The starting design is a nanobody that sits against its target, a bacterial molybdopterin-binding protein, using both its CDR loops and its framework.

Target: MMQKLIPLLFLCALVGCASSPSDKGAILIDGDLRHSRQWTAAMIESELASDIRIVNHATRDGAVSLRAIPLSSLVRLAEPRIDDSKKNHALAFAVVVSATDGYSAVFTYDEVVPFRDAPDYVYLAFAEAGGPLPPKYAPARLVLESAKGDARKMYAVDHIRVVDLADSRSAAQP

Starting design: EVQLVESGGGLVQAGGSLRLSCVASGISISNSGLAWYRQPPGNERDWVATIIDEYTGYADSVKGRFTVSRDNAKNTLYLQMNSLEPEDTATYYCWDLTKNIWGQGTLVTVSS

The two are predicted to dock like this:
């Protein structure tokens, strides 16, 4: 016999306490850049609509169609602190992608922000083609286009950190 | 339990060569971004080299002289240092930037 749990949910709806001030669905982008920001799926839909692509992601149980943006779309808008007067300064940049459980992967800047006109490799999927991501995969999935054997794919991504390796402050000691 | 341990430092004459090793234990380096930094006496820690997947990158001051590599089977990061100069004198550290773990450092002294 199931317990009487429904009354509390009903009372919560009347007072409008459903939303939390915490932004659990957000992806933080920060680091050695000018414009740190938290991004939600809704902000991506409204502000980056022209960058949205359908990507197919192979899983052990088949393929899933995802709504994604190139990760370069977020990184370019954040304006990494690249000094164009310094030769090859961009080559000293890395992008650290982290999941909600602390799992992390690292990419070179050039893998994330390819040369002019080169195709994007790293995508951030914020929804399925038919609806939101299942909670297990939220806020985002990292999808690597056509890469075989690249173990840096991940889900539940909530943090993108852009790091200037040549800046001693970015390599802060523990 | 989890640590990075550098070795291979020492005293070497200018123009000489050294190979530094950084052995990881308690973690795998196979999918990590890894870097070498150095701290000259009385100075801040400077970036030397990075290896991420198949990509390698170098500070301008060491390009053409230093080579970073790794052996995933031995769980070891290497730095081959050739044509050493007195200004290469520093304590060299390895860093797993994916897991944010630093080694203890190995001292390299280059004499004129």
């Amino acid at each position: 016999m199931m317990q009487k749990l429904i009354p509390l949910l009903f009372l919560c709806a009347l007072v409008g306490c459903a939303s939390s001030p915490s932004d659990k669905g957000a992806i933080l982008i920060d680091g050695d850049l000018r414009h740190s920001r938290q991004w939600t799926a809704a902000m991506i839909e409204s502000e980056l609509a022209s960058d949205i692509r359908i990507v197919n992601h192979a899983t052990r149980d088949g393929a899933v169609s995802l709504r994604a943006i190139p990760l370069s779309s977020l990184v370019r808008l954040a304006e990494p602190r690249i000094d164009d007067s310094k030769k090859n300064h961009a080559l000293a940049f890395a992008v650290v992608v982290s999941a909600t459980d602390g799992y992390s992967a690292v990419f070179t800047y050039d893998e994330v922000v390819p040369f002019r006109d080169a195709p994007d490799y790293v995508y951030l999927a914020f929804a399925e083609a038919g609806g939101p991501l299942p909670p297990k995969y939220a806020p985002a999935r990292l999808v690597l286009e056509s890469a075989k054997g690249d173990a840096r794919k991940m889900y539940a991504v909530d943090h993108i950190r852009v790091v200037d390796l040549a800046d001693s402050r970015s390599a802060a000691q523990p | 339990e989890v640590q990075l341990v550098e070795s291979g430092g020492g005293l070497v004459q200018a123009g000489g060569s050294l190979r530094l090793s950084c052995v990881a234990s308690g973690i795998s380096i196979s999918n990590s971004g890894l870097a070498w930094y150095r701290q000259p006496p009385g100075n801040e820690r400077d970036w030397v080299a990075t290896i991420i997947d198949e990509y390698t990158g170098y500070a301008d001051s060491v390009k053409g002289r230093f080579t970073v590599s790794r052996d995933n089977a031995k769980n070891t990061l290497y730095l081959q240092m050739n044509s050493l100069e007195p200004e290469d004198t520093a304590t060299y550290y390895c860093w797993d930037l994916t897991k944010n773990i630093w080694g203890q450092g190995t001292l390299v002294t280059v004499s004129s």

Residues are numbered sequentially along each chain, without an antibody scheme. The binder's I52, Y55, L97 and T98 lie along the target strand from S104 to T108, while its D53 reaches the loop holding target D150 and R152. Framework residues, including Y37 and W47, cover the target around L165 and A171.

Every structure and binding outcome here is a computational prediction, with no assay behind it. Each step alters the parent sequence, meaning the best design so far.

## Step 1: Position 97

What happens with L to G at position 97, in CDR3?

Prediction: A large loss. The leucine rests on target V106 and L165, and with glycine the binder has no reliable placement. Removing the side chain probably leaves this hydrophobic patch uncovered.

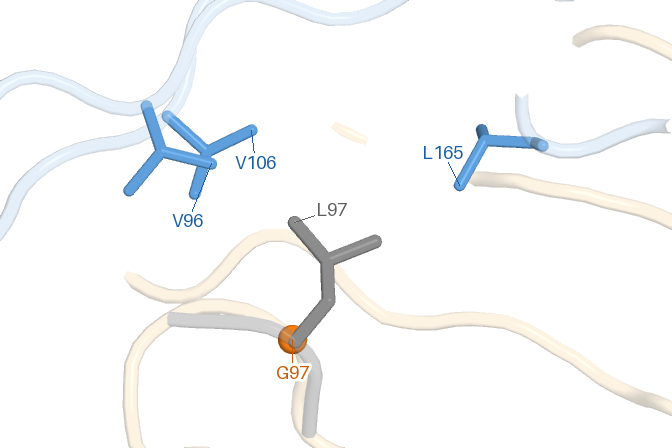
L to G at position 97, laid onto the parent's pose near target V106 and L165, with the old side chain gray, the new orange and target residues blue. In every panel, a dashed line is a polar contact in that particular model; the text goes by what most predictions agree on, which may be fewer bonds.

## Step 2: Position 52

How does I to L at position 52, in CDR2, fare?

Prediction: It underperforms badly in silico. Isoleucine lies across target V106, F107 and T108, whereas leucine yields no trustworthy complex. The two are the same size, so branching next to the backbone may matter against this strand.

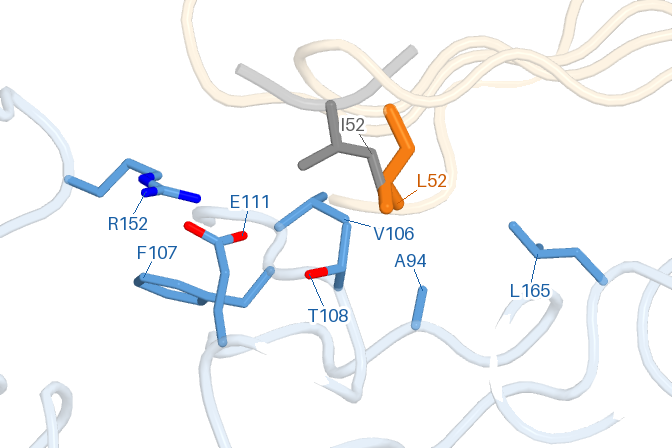
I to L at position 52, with target V106, F107 and T108.

## Step 3: Positions 53 and 55

What about D to R at position 53 with Y to L at position 55, both in CDR2?

Prediction: Binding is improved. Aspartate pairs with target R152 but sits close to the acidic E111 and D150. Arginine instead forms a salt bridge with target D150 and a hydrogen bond to the G149 backbone, though it lies near the positive R152. Leucine keeps the contact with target T108 and adds E111.

Relief of acid repulsion is a plausible cause, but either change could be responsible. Both enter the parent sequence.

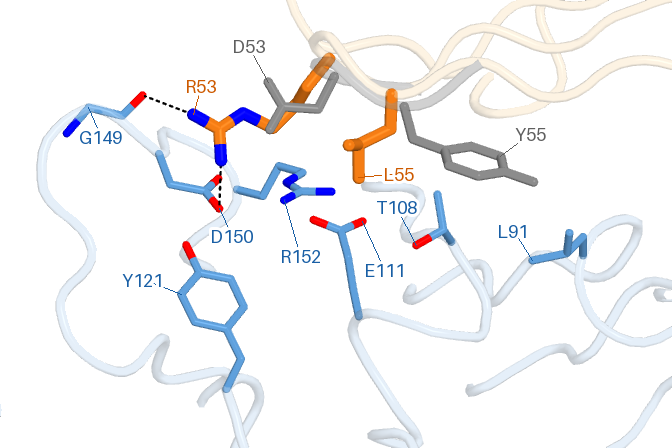
D to R at position 53 and Y to L at position 55, with target T108, E111, D150 and R152.

## Step 4: Positions 52 and 97

What follows from I to W at position 52 plus L to F at position 97?

Prediction: Binding is sharply reduced. Both original side chains touch target V106, and the aromatic pair gives no dependable pose. Either ring may be too bulky.

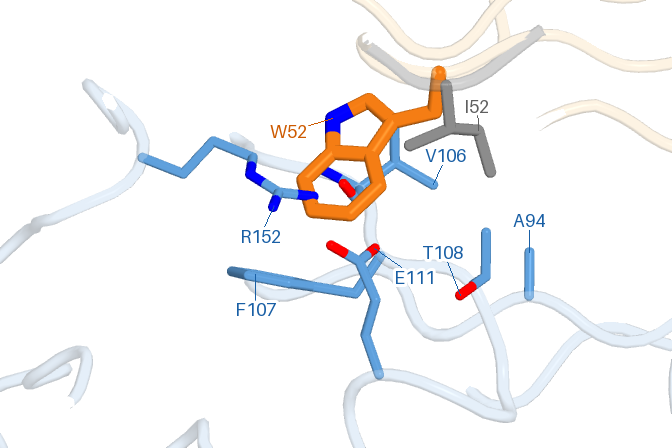
I to W at position 52, laid onto the parent's pose by target V106, F107 and T108.

## Step 5: Position 97

And L to D at position 97?

Prediction: The loss is large. Leucine's contact with target V106 gives way to an uncertain complex, probably because a charged group is costly to bury against hydrophobic surface.

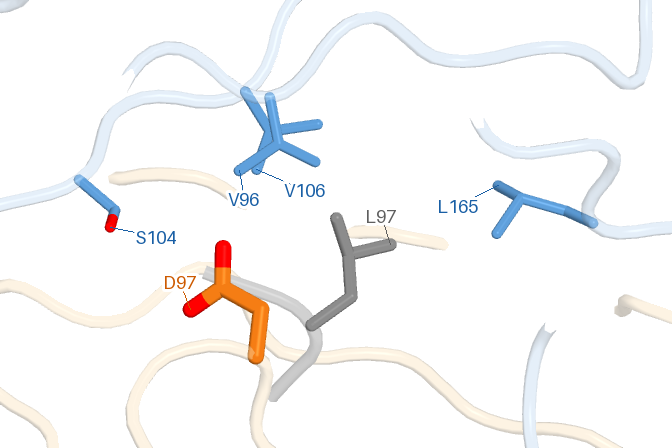
L to D at position 97, with target V106 and L165.

## Step 6: Positions 33 and 52

What do G to T at position 33, in CDR1, and I to W at position 52 do?

Prediction: The pair falls far below the parent sequence in silico. Glycine only grazes target V106, which isoleucine also contacts, and the variant cannot be placed reliably. Crowding from either change could explain it.

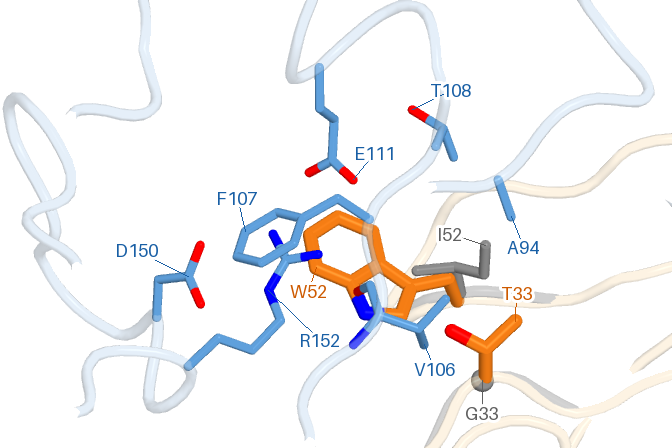
G to T at position 33 and I to W at position 52, laid onto the parent's pose near target V106 and T108.

## Step 7: Position 33

How does G to F at position 33 do alone?

Prediction: Binding drops steeply, and no convincing pose remains. Glycine's faint contact with target V106 may mark a tight spot with no room for a ring.

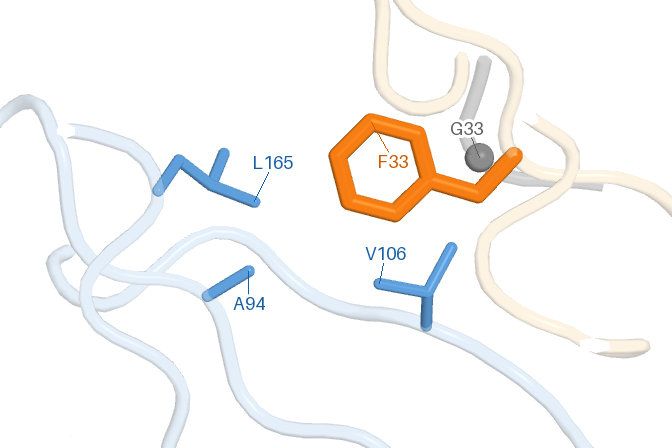
G to F at position 33, laid onto the parent's pose near target A94, V106 and L165.

## Step 8: Positions 50 and 52

What comes of T to S at position 50 and I to T at position 52, both in CDR2?

Prediction: A large loss, with the binder's placement unresolved. The original residues cover target L165 and the V106 to T108 stretch. Both replacements offer less nonpolar surface, and either might loosen that packing.

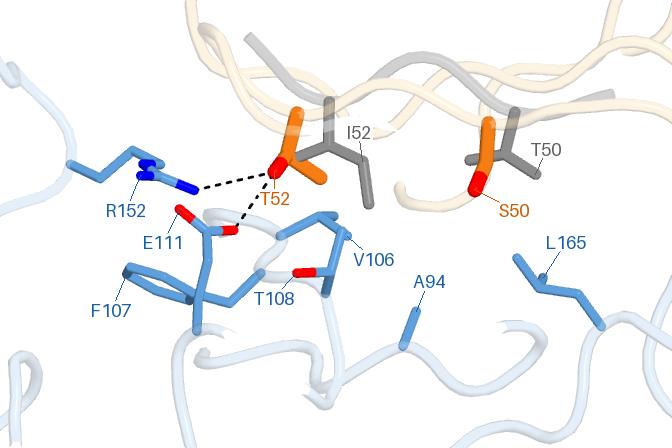
T to S at position 50 and I to T at position 52, with target V106, T108 and L165.

## Step 9: Position 97

What is the effect of L to Y at position 97?

Prediction: Binding is greatly reduced. Leucine sits against target V106, but tyrosine produces no credible complex. Together with glycine and aspartate, this suggests a site for a medium-sized aliphatic side chain.

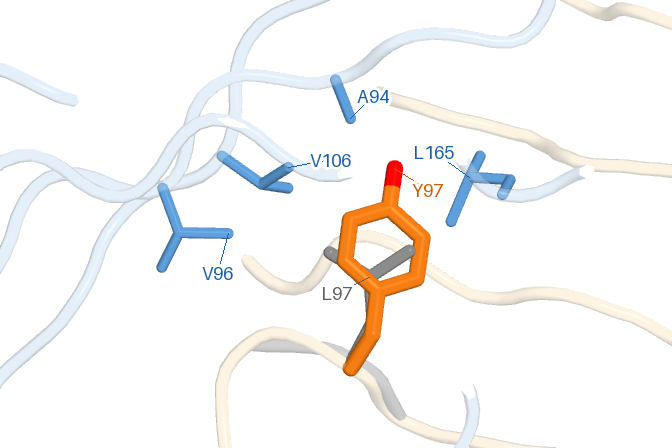
L to Y at position 97, laid onto the parent's pose beside target V106 and L165.

## Step 10: Positions 53 and 55

How do R to G at position 53 and L to Y at position 55 compare?

Prediction: They underperform in silico. Glycine gives up arginine's contacts with target G149, D150 and R152, while tyrosine touches T108 and E111 as leucine does. The lost loop contacts may be the cost, though tyrosine could also fit less well.

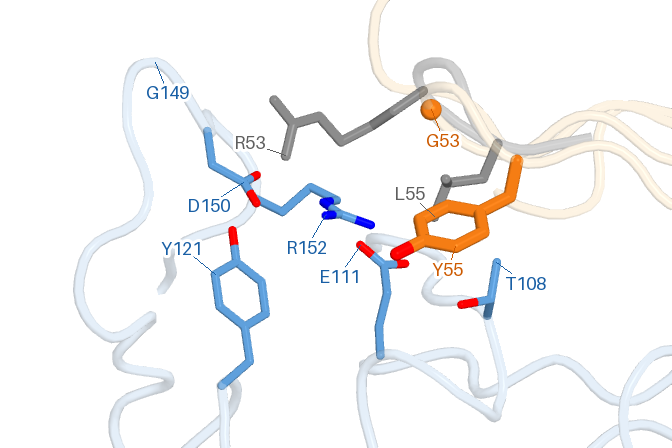
R to G at position 53 and L to Y at position 55, with target T108, E111 and D150.

## Step 11: Position 57

What does G to H at position 57, in CDR2, do?

Prediction: A gain. Glycine makes no lasting contact, whereas histidine reaches target L91 and T108. Its ring appears to fill unused space, and the change joins the parent sequence.

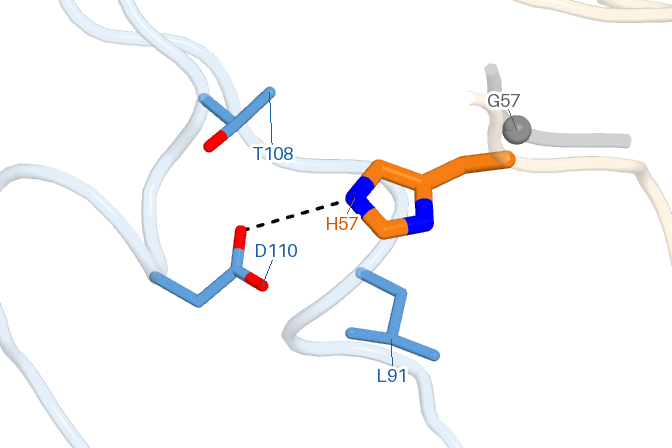
G to H at position 57, with target L91, T108 and D110.

## Step 12: Positions 53 and 55

What about R to G at position 53 with L to R at position 55?

Prediction: Binding is essentially unchanged. Position 53 loses its salt bridge to target D150 and only brushes R152. The arginine at 55 keeps leucine's contacts with target T108 and E111 and adds a salt bridge to D110, which may compensate. The parent sequence stays.

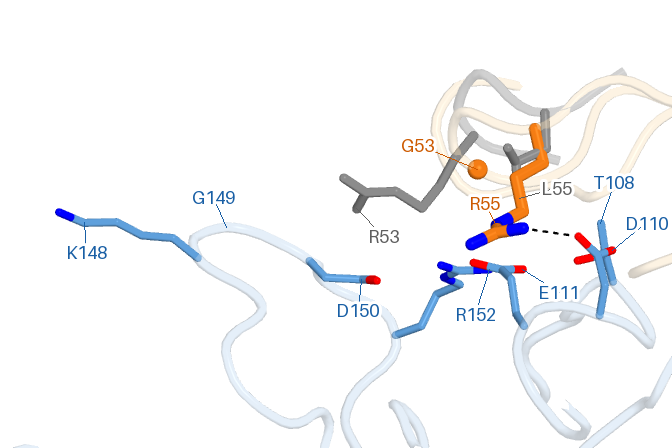
R to G at position 53 and L to R at position 55, with target D110, E111 and D150.

## Step 13: Positions 53 and 98

How does R to Y at position 53 fare alongside T to Y at position 98, in CDR3?

Prediction: Binding is reduced. The tyrosine at 53 still touches target D150 and R152, without the salt bridge. The one at 98 meets target S104 as threonine does, and the binder's W95 gains contact with target L165. These contacts don't reveal which change is at fault.

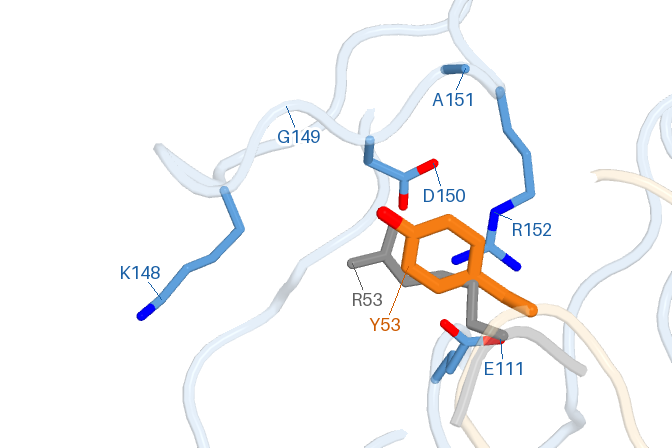
R to Y at position 53, with target D150 and R152.

## Step 14: Positions 52 and 97

What happens with I to V at position 52 and L to I at position 97?

Prediction: The pair outperforms the parent sequence in silico. Valine keeps target V106 and T108 but lets go of F107, and isoleucine covers V106 and L165 as leucine does. The binder's R53 regains its hydrogen bond to the target G149 backbone, and its T98 trades packing for a backbone hydrogen bond to target S104.

These compact, β-branched side chains may let the loops settle better, although neither is tested alone. Both are carried forward.

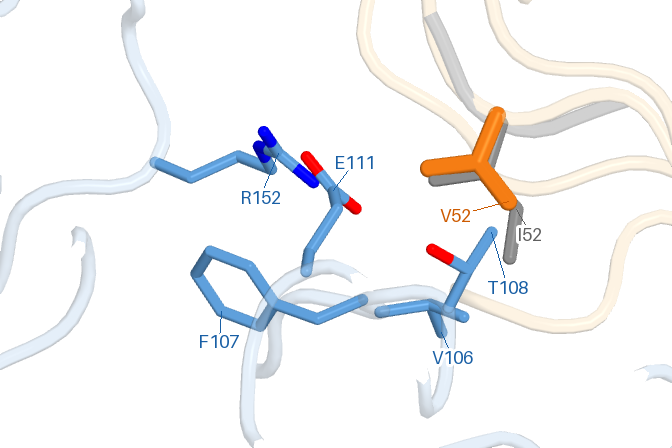
I to V at position 52, with target V106, F107 and T108.

## Step 15: Position 53

And R to L at position 53?

Prediction: Binding is about the same. Leucine touches target R152 but loses the bonds to G149 and D150. Shedding the repulsion from R152 may offset that, so the salt bridge looks dispensable. The parent sequence keeps arginine.

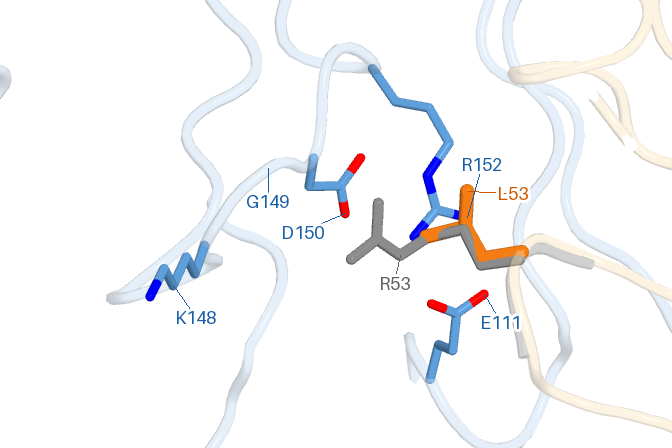
R to L at position 53, with target G149, D150 and R152.

## What this target wants

The best design comes from step 14. It carries V52, R53, L55, H57 and I97, has a confidently modelled interface, and far outperforms the start in silico.

Final design: EVQLVESGGGLVQAGGSLRLSCVASGISISNSGLAWYRQPPGNERDWVATIVRELTHYADSVKGRFTVSRDNAKNTLYLQMNSLEPEDTATYYCWDITKNIWGQGTLVTVSS

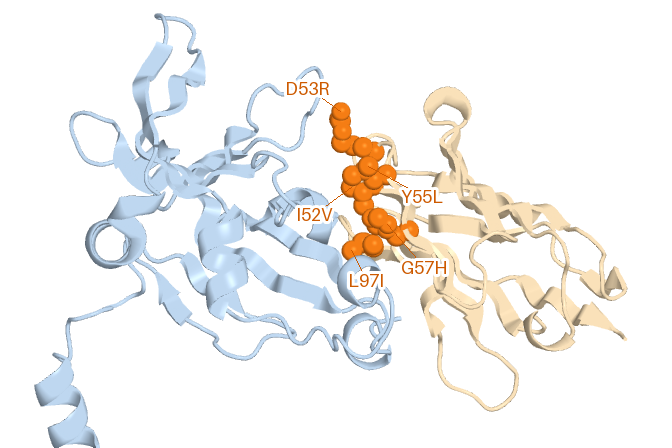
The final complex, with the target pale blue, the binder pale orange and side chains that differ from the start as orange spheres.

The predictions favor a close aliphatic fit around target V106, T108 and L165. Valine at binder position 52 with isoleucine at 97 does best, with G33 and T50 retained. Histidine at 57 extends the interface to target L91 and, in the final model, hydrogen-bonds to D110.

Positions 53 and 55 are more forgiving. Arginine or leucine serves at 53 alongside leucine at 55, and arginine at 55 holds level when paired with glycine at 53. The binder's Y37, E44, W47, W95 and W102 also contact the target at both start and finish, but are never varied.

The predictions argue against leucine at 52, phenylalanine at 33, and glycine, aspartate or tyrosine at 97. Tryptophan or threonine at 52, phenylalanine at 97 and aspartate at 53 also look best avoided, though that evidence comes only from paired changes.